The target is an AraC-type arabinose-binding/dimerisation domain-containing protein from Xanthomonadaceae.

Target sequence: MKTRLSLLLAALAATTLVPAAAHEPPATSAPAPRLADLAPPADGASERKVTPIGQYGATRVMQLQLKAGTTMPAHAAPERVLVVVLAGRGSFGFGTEQVPLHGRQVLHMAPGEEHSVNAETDLDLLLVRIDEATSD

Starting minibinder: MEKELKLVDKLKIKNSTYYIYKDEDNKYLVIQKIGDREIGYDIEGYKNLKKILRKFAKLEYNKREDKDSVKVIYKGKEMPLKDFLKEVR

Folding the sequences together gives this model.
């Protein structure tokens, strides 16, 4: 019971992100903008900020900004994910493997691949989530 | 301070069980249990239970070699996973 509550709380935290761009960007247009500005550097108020960028068919693009010292415990995504490191330093954990990250890198994760995230500095990531479950 | 989660549905495929929860804000969460391991899934933006069921059934289907024989248990009923995918299309 208490173990489930702790895990559920962690899973809830991973899913409690509110797409700020859907309500806040002044130039909200069609869900698939030809050109979109990324969110400016976060002001440090939130440990984690998710900004939706666009939906391009089966591909969603969103920005994830993590405050220095933030940890995301082990979780997975049902999509294939490309993580583009826009700025900062941190690491992704894959079981016993730790992969250090810095700006100008791309990290790939397969669907269902469990990972964790540590932000050493403010870490600015662009997530390209590719839904491969669609048939035809 | 504790958030309440309601179990809404589950899928069992071999030794893996996907538990689908809904929080007080009507947002879905999925936790996969394999033996003693639990894996939380980020499904931000998914608002349709049928699409969530399809997503995880397809995830399991795509990674298995026994595609024609593997079965899912859903709501007490057992059927081939490939047939379940047609039902949640």
């Amino acid at each position: 019971m208490k173990t489930r509550l702790s895990l559920l709380l962690a899973a809830l935290a991973a899913t409690t992100l509110v797409p700020a761009a859907a309500h806040e960007p002044p130039a909200t247009s069609a869900p698939a903008p030809r050109l979109a500005d990324l969110a400016p550097p976060a002001d440090g108020a939130s440990e984690r900020k998710v900004t939706p960028i666009g939906q391009y068919g089966a591909t969603r693009v969103m920005q994830l900004q993590l405050k220095a010292g933030t940890t995301m415990p082990a979780h997975a995504a049902p999509e294939r994910v490309l993580v583009v490191v826009l700025a900062g330093r941190g690491s992704f954990g894959f079981g016993t493997e730790q992969v250090p990250l810095h700006g100008r890198q791309v990290l790939h994760m397969a669907p269902g691949e469990e990972h964790s995230v540590n932000a050493e500095t403010d870490l600015d990531l662009l997530l390209v989530r590719i839904d491969e479950a669609t048939s035809d | 301070m504790e958030k309440e989660l309601k179990l809404v549905d589950k899928l069992k495929i071999k030794n893996s069980t996907y538990y689908i929860y809904k929080d007080e804000d009507n947002k879905y969460l999925v936790i996969q249990k394999i033996g003693d391991r639990e894996i939380g899934y980020d499904i931000e933006g998914y608002k349709n239970l049928k699409k969530i069921l399809r997503k995880f059934a397809k995830l399991e289907y795509n990674k298995r070699e026994d595609k024609d024989s593997v079965k899912v248990i859903y709501k007490g009923k057992e059927m081939p996973l490939k047939d379940f995918l047609k039902e949640v299309r």

All structures and binding effects described here are computed predictions, not laboratory measurements.

## Trial 1: Positions 45 and 56

The starting design is the first baseline, meaning the best design so far, and it receives G45→R + F56→L. The binder's loop residue G45 grazes target R60, while F56, in a helix, rests against target P78.

The variant ranks far worse and is dropped. It has no reliably predicted binding mode, so explanations are tentative: the new arginine may repel R60, or leucine may cover P78 less well than an aromatic ring.

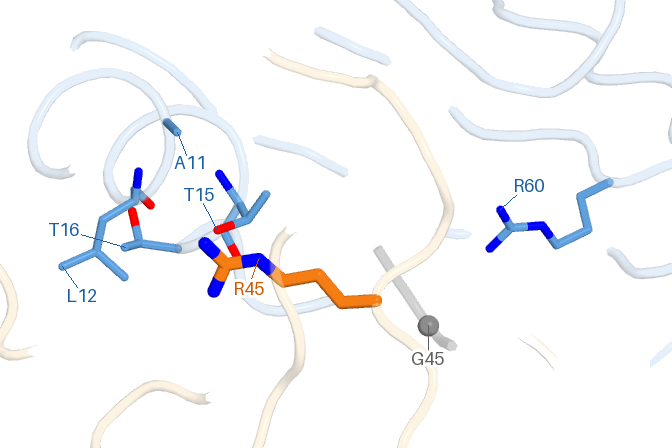
G45→R overlaid on the baseline pose near target L12, T16 and R60, with the old side chain gray, the new one orange and target residues blue. In every panel, a dashed line is a polar contact in that particular model; the discussion ignores those that don't recur across predictions.

## Trial 2: Positions 27 and 40

Both mutations in K27→E + G40→P fall in binder strands. K27 only brushes target T15 and L17, and G40 makes a backbone hydrogen bond with target A76.

This design ranks better and becomes the baseline. E27 has no steady contact, whereas P40 keeps the A76 bond and packs against target L9 and H75. The pose shifts, bringing binder I39 onto H75 and binder L59 onto target G112. Proline probably adds nonpolar surface and stiffens the backbone, although its effect is not separated from that of E27.

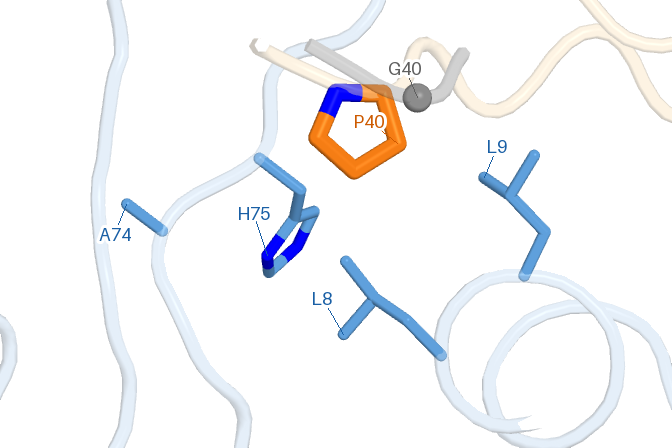
G40→P beside target L8, L9, A74 and H75.

## Trial 3: Positions 45 and 47

G45→E + K47→I changes a binder loop. G45 lies at the fringe of target R60, and K47 has no lasting contact.

The ranking is essentially unchanged, so the baseline stays. E45 still only skims R60, and I47 remains off the interface. In a shifted pose, binder K55 gains a salt bridge to target E79, but binder E44 approaches that same negative charge and binder I39 leaves target H75. These changes may cancel. Position 45 evidently need not be glycine.

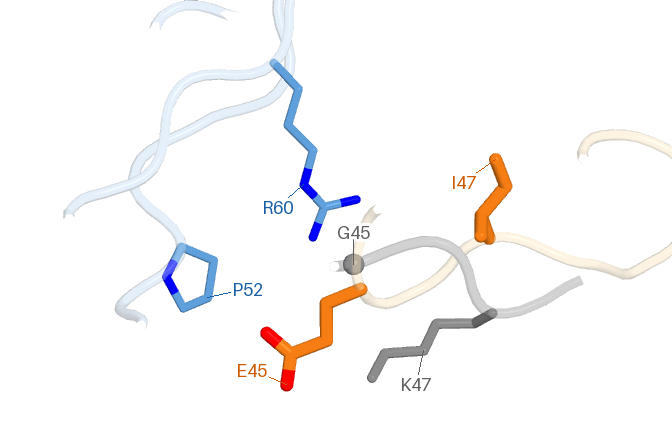
G45→E + K47→I near target P52 and R60, with the old binder overlaid on the new pose.

## Trial 4: Positions 41 and 46

Y41→S + Y46→M replaces two binder tyrosines. Y41 lies across target A76, A77, P78 and G112, while Y46 packs against target E79 and hydrogen-bonds to it.

A far weaker binder is expected, and the pair is discarded. No dependable pose emerges. Alanine, proline and glycine offer a compact surface suited to a flat ring, so shrinking Y41 to serine is a plausible cause, though losing Y46 may contribute.

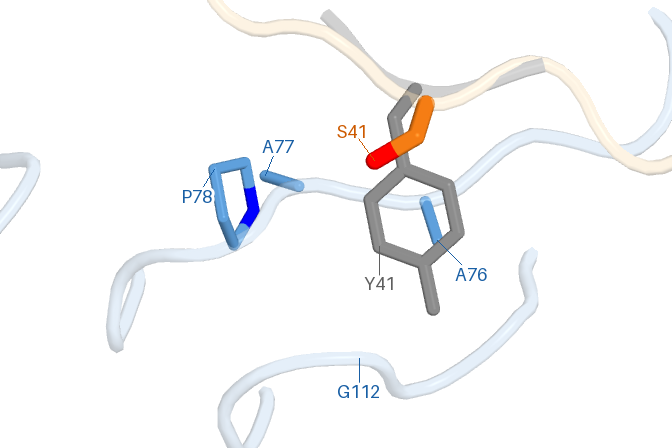
Y41→S overlaid on the baseline pose at target A76, A77, P78 and G112.

## Trial 5: Positions 38 and 39

Next comes E38→K + I39→E. Binder E38 has no consistent partner, and its strand neighbor I39 packs against target H75 and E114.

The result ranks far worse, leaving the baseline in place. The complex cannot be modelled with confidence. A likely problem is that E39 replaces a hydrophobic contact with a negative charge next to the target's acidic E114.

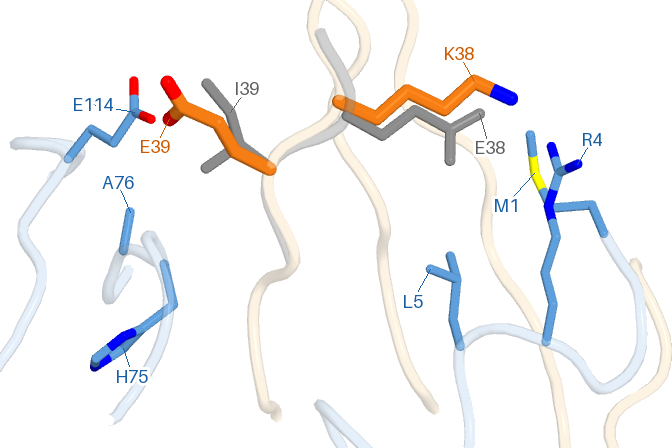
E38→K + I39→E overlaid on the baseline pose near target H75, A76 and E114.

## Trial 6: Positions 5 and 59

L5→M + L59→A alters two binder leucines. L5 lightly touches target K2 and T3, and L59 packs from the helix onto target P111 and G112.

Binding is predicted to weaken, and neither mutation is kept. M5 gains a backbone hydrogen bond with target T3 and packs on target L5, but A59 loses steady contact. Alanine is probably too short to reach the P111 loop, and the gains at the target's N-terminus do not appear to compensate.

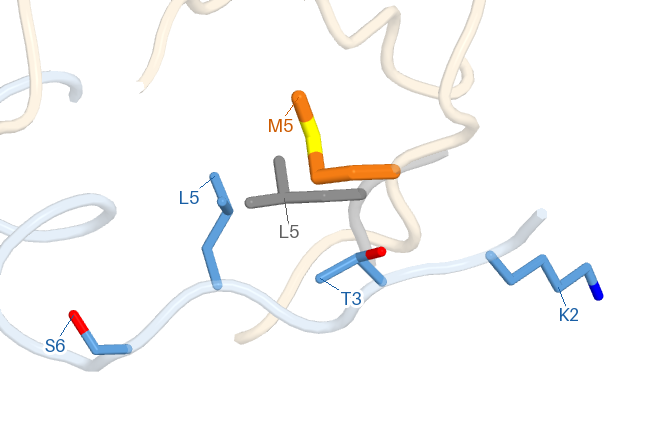
L5→M beside target K2, T3, L5 and S6.

## Trial 7: Positions 25 and 41

In D25→Q + Y41→R, binder D25 starts without a stable contact, while Y41 covers target A76, A77, P78 and G112.

This variant ranks far worse and is set aside. Its placement on the target is uncertain. Since D25 is off the interface, the lost tyrosine is the likelier cause: arginine is large, but its flexible, charged side chain seems a poor substitute on this nonpolar patch.

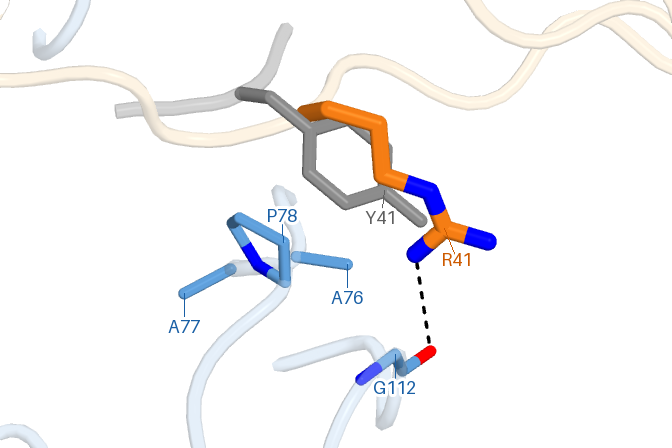
Y41→R with target A76, A77, P78 and G112.

## Trial 8: Positions 39 and 40

I39→Y + P40→T changes adjacent binder strand residues. I39 contacts target H75 and E114. P40 contacts target L9 and H75, and its backbone bonds to target A76.

The design is expected to bind far more weakly, so the baseline holds. There is no trustworthy pose to inspect. Tyrosine may be too bulky at 39, or threonine may lack the shape and rigidity that proline supplies.

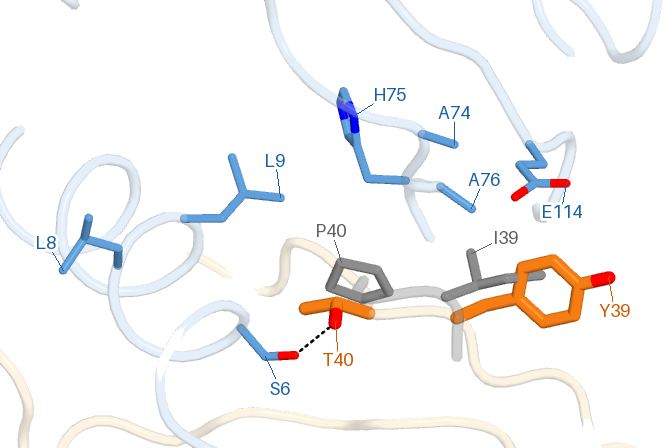
I39→Y + P40→T near target L9, H75, A76 and E114.

## Trial 9: Positions 50 and 55

K50→R + K55→A replaces two lysines in the binder's helix. K50 has no regular target contact, while K55 packs on target P78 and forms a salt bridge with target D131.

The pair ranks far better, and both mutations enter the baseline. R50 remains off the interface, and A55 only grazes target P78 and A133. The contacts do not explain the gain, since a salt bridge disappears. Alanine may stabilize the helix or relieve crowding near P78, but neither mutation is tested alone.

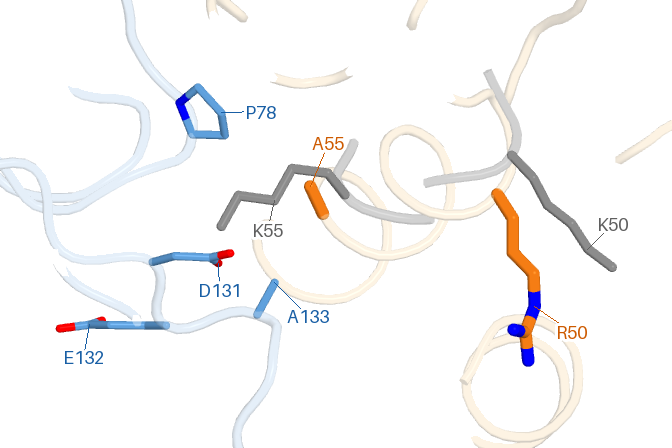
K50→R + K55→A with target P78, D131, E132 and A133.

## Trial 10: Positions 39 and 59

The mutations are I39→L + L59→Y. Binder I39 sits against target H75 and E114, and binder L59 against target P111 and G112.

This combination ranks worse and is not retained. Both residues keep their partners, with L39 adding target A76 and Y59 adding target P78. However, the pose moves: binder I43 and Y46 leave P78, and binder E44 loses the salt bridge it makes with target R60 in the baseline. Extra local packing seems to come at the cost of the neighboring loop's fit.

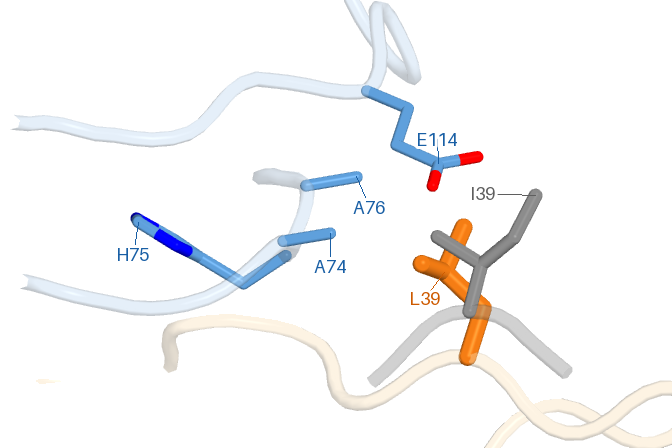
I39→L beside target A74, H75, A76 and E114.

## Trial 11: Positions 40 and 41

P40→L + Y41→K acts where a binder strand turns into a loop. In the current baseline, P40 packs on target L12 and H75 and bonds to the A76 backbone. Y41 spans target A76, A77, P78 and G112.

Predicted binding is far weaker, and the baseline is unchanged. L40 keeps L12 and the A76 bond but loses H75, while K41 touches only A76. The shifted binder gains contacts at the target's N-terminus, yet loses links to target R60, P78 and R129. As with serine and arginine at 41, removing the ring plausibly undermines the central interface.

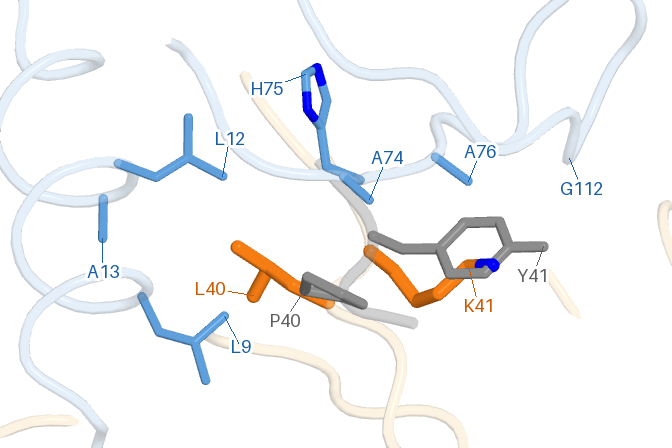
P40→L + Y41→K near target L12, H75, A76 and G112.

## Trial 12: Positions 40 and 42

P40→F + D42→S involves two binder residues that both bond to the backbone of target A76. P40 also packs on target L12 and H75. D42 holds target R129 through a salt bridge and a backbone hydrogen bond.

The variant ranks far worse and is left behind. No convincing complex is predicted. Phenylalanine may not fit the space proline occupies, and serine cannot supply the charge that pairs with R129.

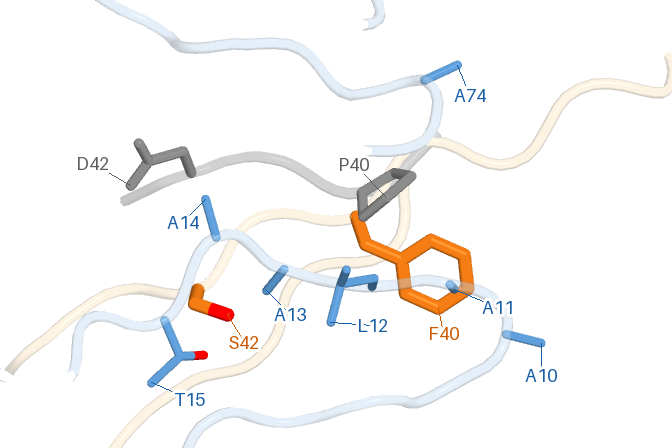
P40→F + D42→S overlaid on the baseline pose near target L12, A13 and A74.

## Trial 13: Positions 43 and 46

I43→L + Y46→W modifies the binder's loop. Both original residues pack on target P78, and Y46 also lies against target E79.

Expected binding is about the same, so the baseline remains. L43 preserves the P78 contact. W46 keeps both partners, hydrogen-bonds to E79 and extends to target D131 and T134. The pose shifts and binder E44 loses its salt bridge to target R60, which may offset the broader packing.

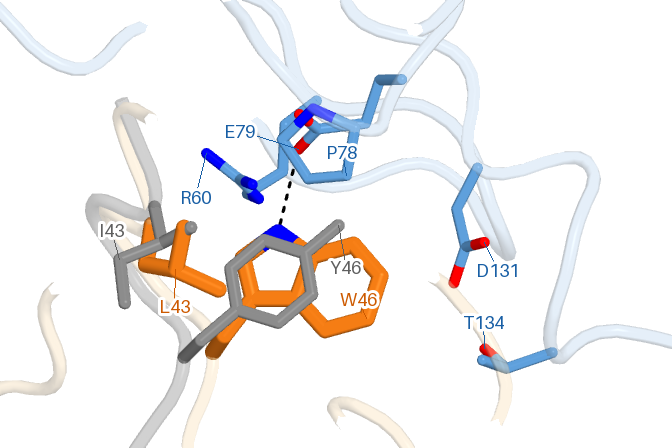
I43→L + Y46→W with target R60, P78, E79, D131 and T134.

## Trial 14: Positions 42 and 58

With D42→T + K58→E, two binder charges change. D42 bonds to the backbone of target A76 and pairs with target R129. K58 packs on target A133 and hydrogen-bonds to the backbone of target S135.

The design ranks worse and is not carried forward. T42 preserves the backbone bonds and adds a side-chain bond to A76, but the R129 salt bridge is gone. E58 keeps A133 and loses S135. Either loss could matter, as could placing glutamate near the target's acidic C-terminal tail.

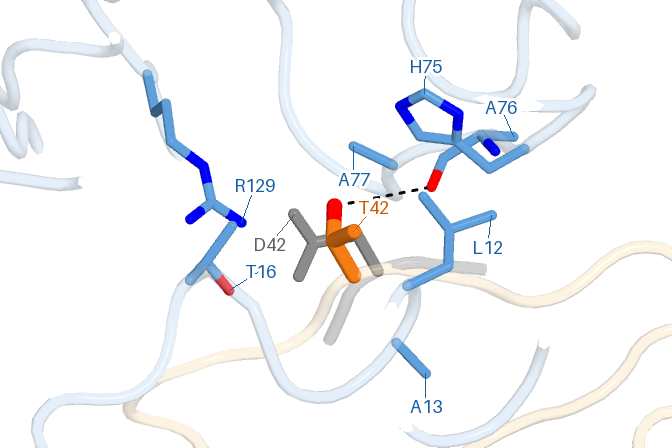
D42→T near target H75, A76, A77 and R129.

## Trial 15: Positions 42 and 43

D42→I + I43→T changes neighbors in the binder's loop. D42 engages target A76 and R129, and I43 rests on target P78.

A weaker binder is predicted, and the baseline stands. I42 keeps the A76 bond and packs on target H75 but releases R129, which pairs with binder E44 instead. T43 has no steady contact. The substitute salt bridge apparently cannot make up for losing both the aspartate and the hydrophobic contact with P78.

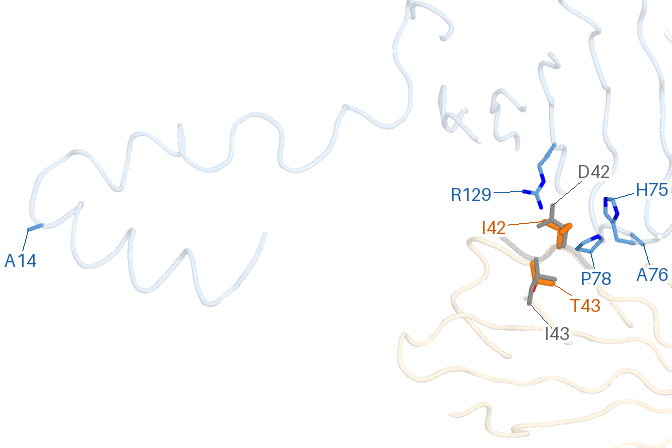
D42→I + I43→T with target H75, A76, P78 and R129.

## Trial 16: Positions 46 and 51

In Y46→F + K51→R, binder Y46 begins against target P78 and E79, and binder K51 just reaches target D131.

The variant ranks level with the baseline and does not replace it. F46 packs as tyrosine does, suggesting that the hydroxyl is dispensable. R51 forms a salt bridge with D131, and small contacts appear at the target's N-terminus, without a clear net benefit.

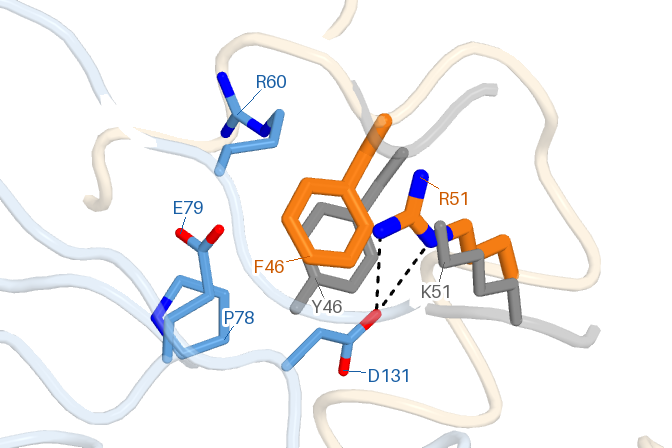
Y46→F + K51→R near target R60, P78, E79 and D131.

## What the predictions favor

The best design overall comes from trial 9 and carries K27→E + G40→P + K50→R + K55→A. It ranks far better than the start and has a confidently modelled interface.

Final sequence: MEKELKLVDKLKIKNSTYYIYKDEDNEYLVIQKIGDREIPYDIEGYKNLRKILRAFAKLEYNKREDKDSVKVIYKGKEMPLKDFLKEVR

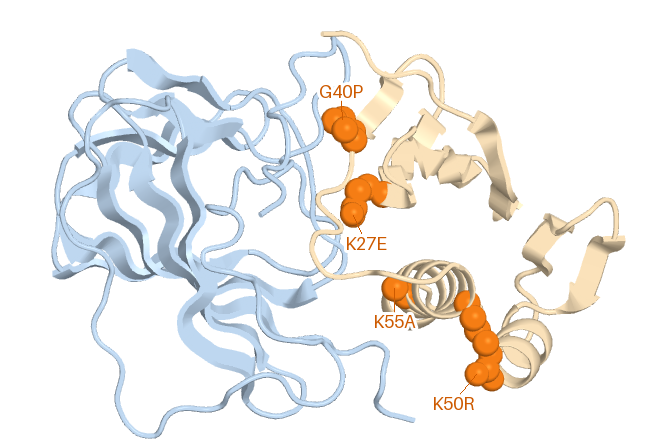
The whole final complex, with the target pale blue, the binder pale orange and side chains that differ from the start as orange spheres.

Because mutations come in pairs, preferences at single positions are inferences. The predictions favor a core of binder residues 39–43 fitted against target H75–P78. They favor isoleucine at 39 against H75 and E114, proline at 40 against L12 and H75, and tyrosine at 41 across A76–P78 and G112. Position 42 suits an aspartate that pairs with R129, and position 43 an aliphatic residue, isoleucine or leucine, on P78. The backbones of 40 and 42 both bond to A76.

Around this core, binder R37 and E44 pair with target E114 and R60, although neither is mutated here. Position 46 accepts tyrosine, phenylalanine or tryptophan over target P78 and E79. In the binder's helix, the favored set is a small A55 together with R50, plus F56 on target P78, K58 by target A133 and S135, and a medium-sized L59 on target P111 and G112.

The changes to avoid are trading the ring at 41 for a small or charged side chain, removing the charge at 42, putting an acid at 39 and swapping P40 for threonine or a bulky residue. Added contacts at the target's N-terminus or a salt bridge to D131 bring no evident predicted gain, so preserving the fit around target A76 and P78 comes first.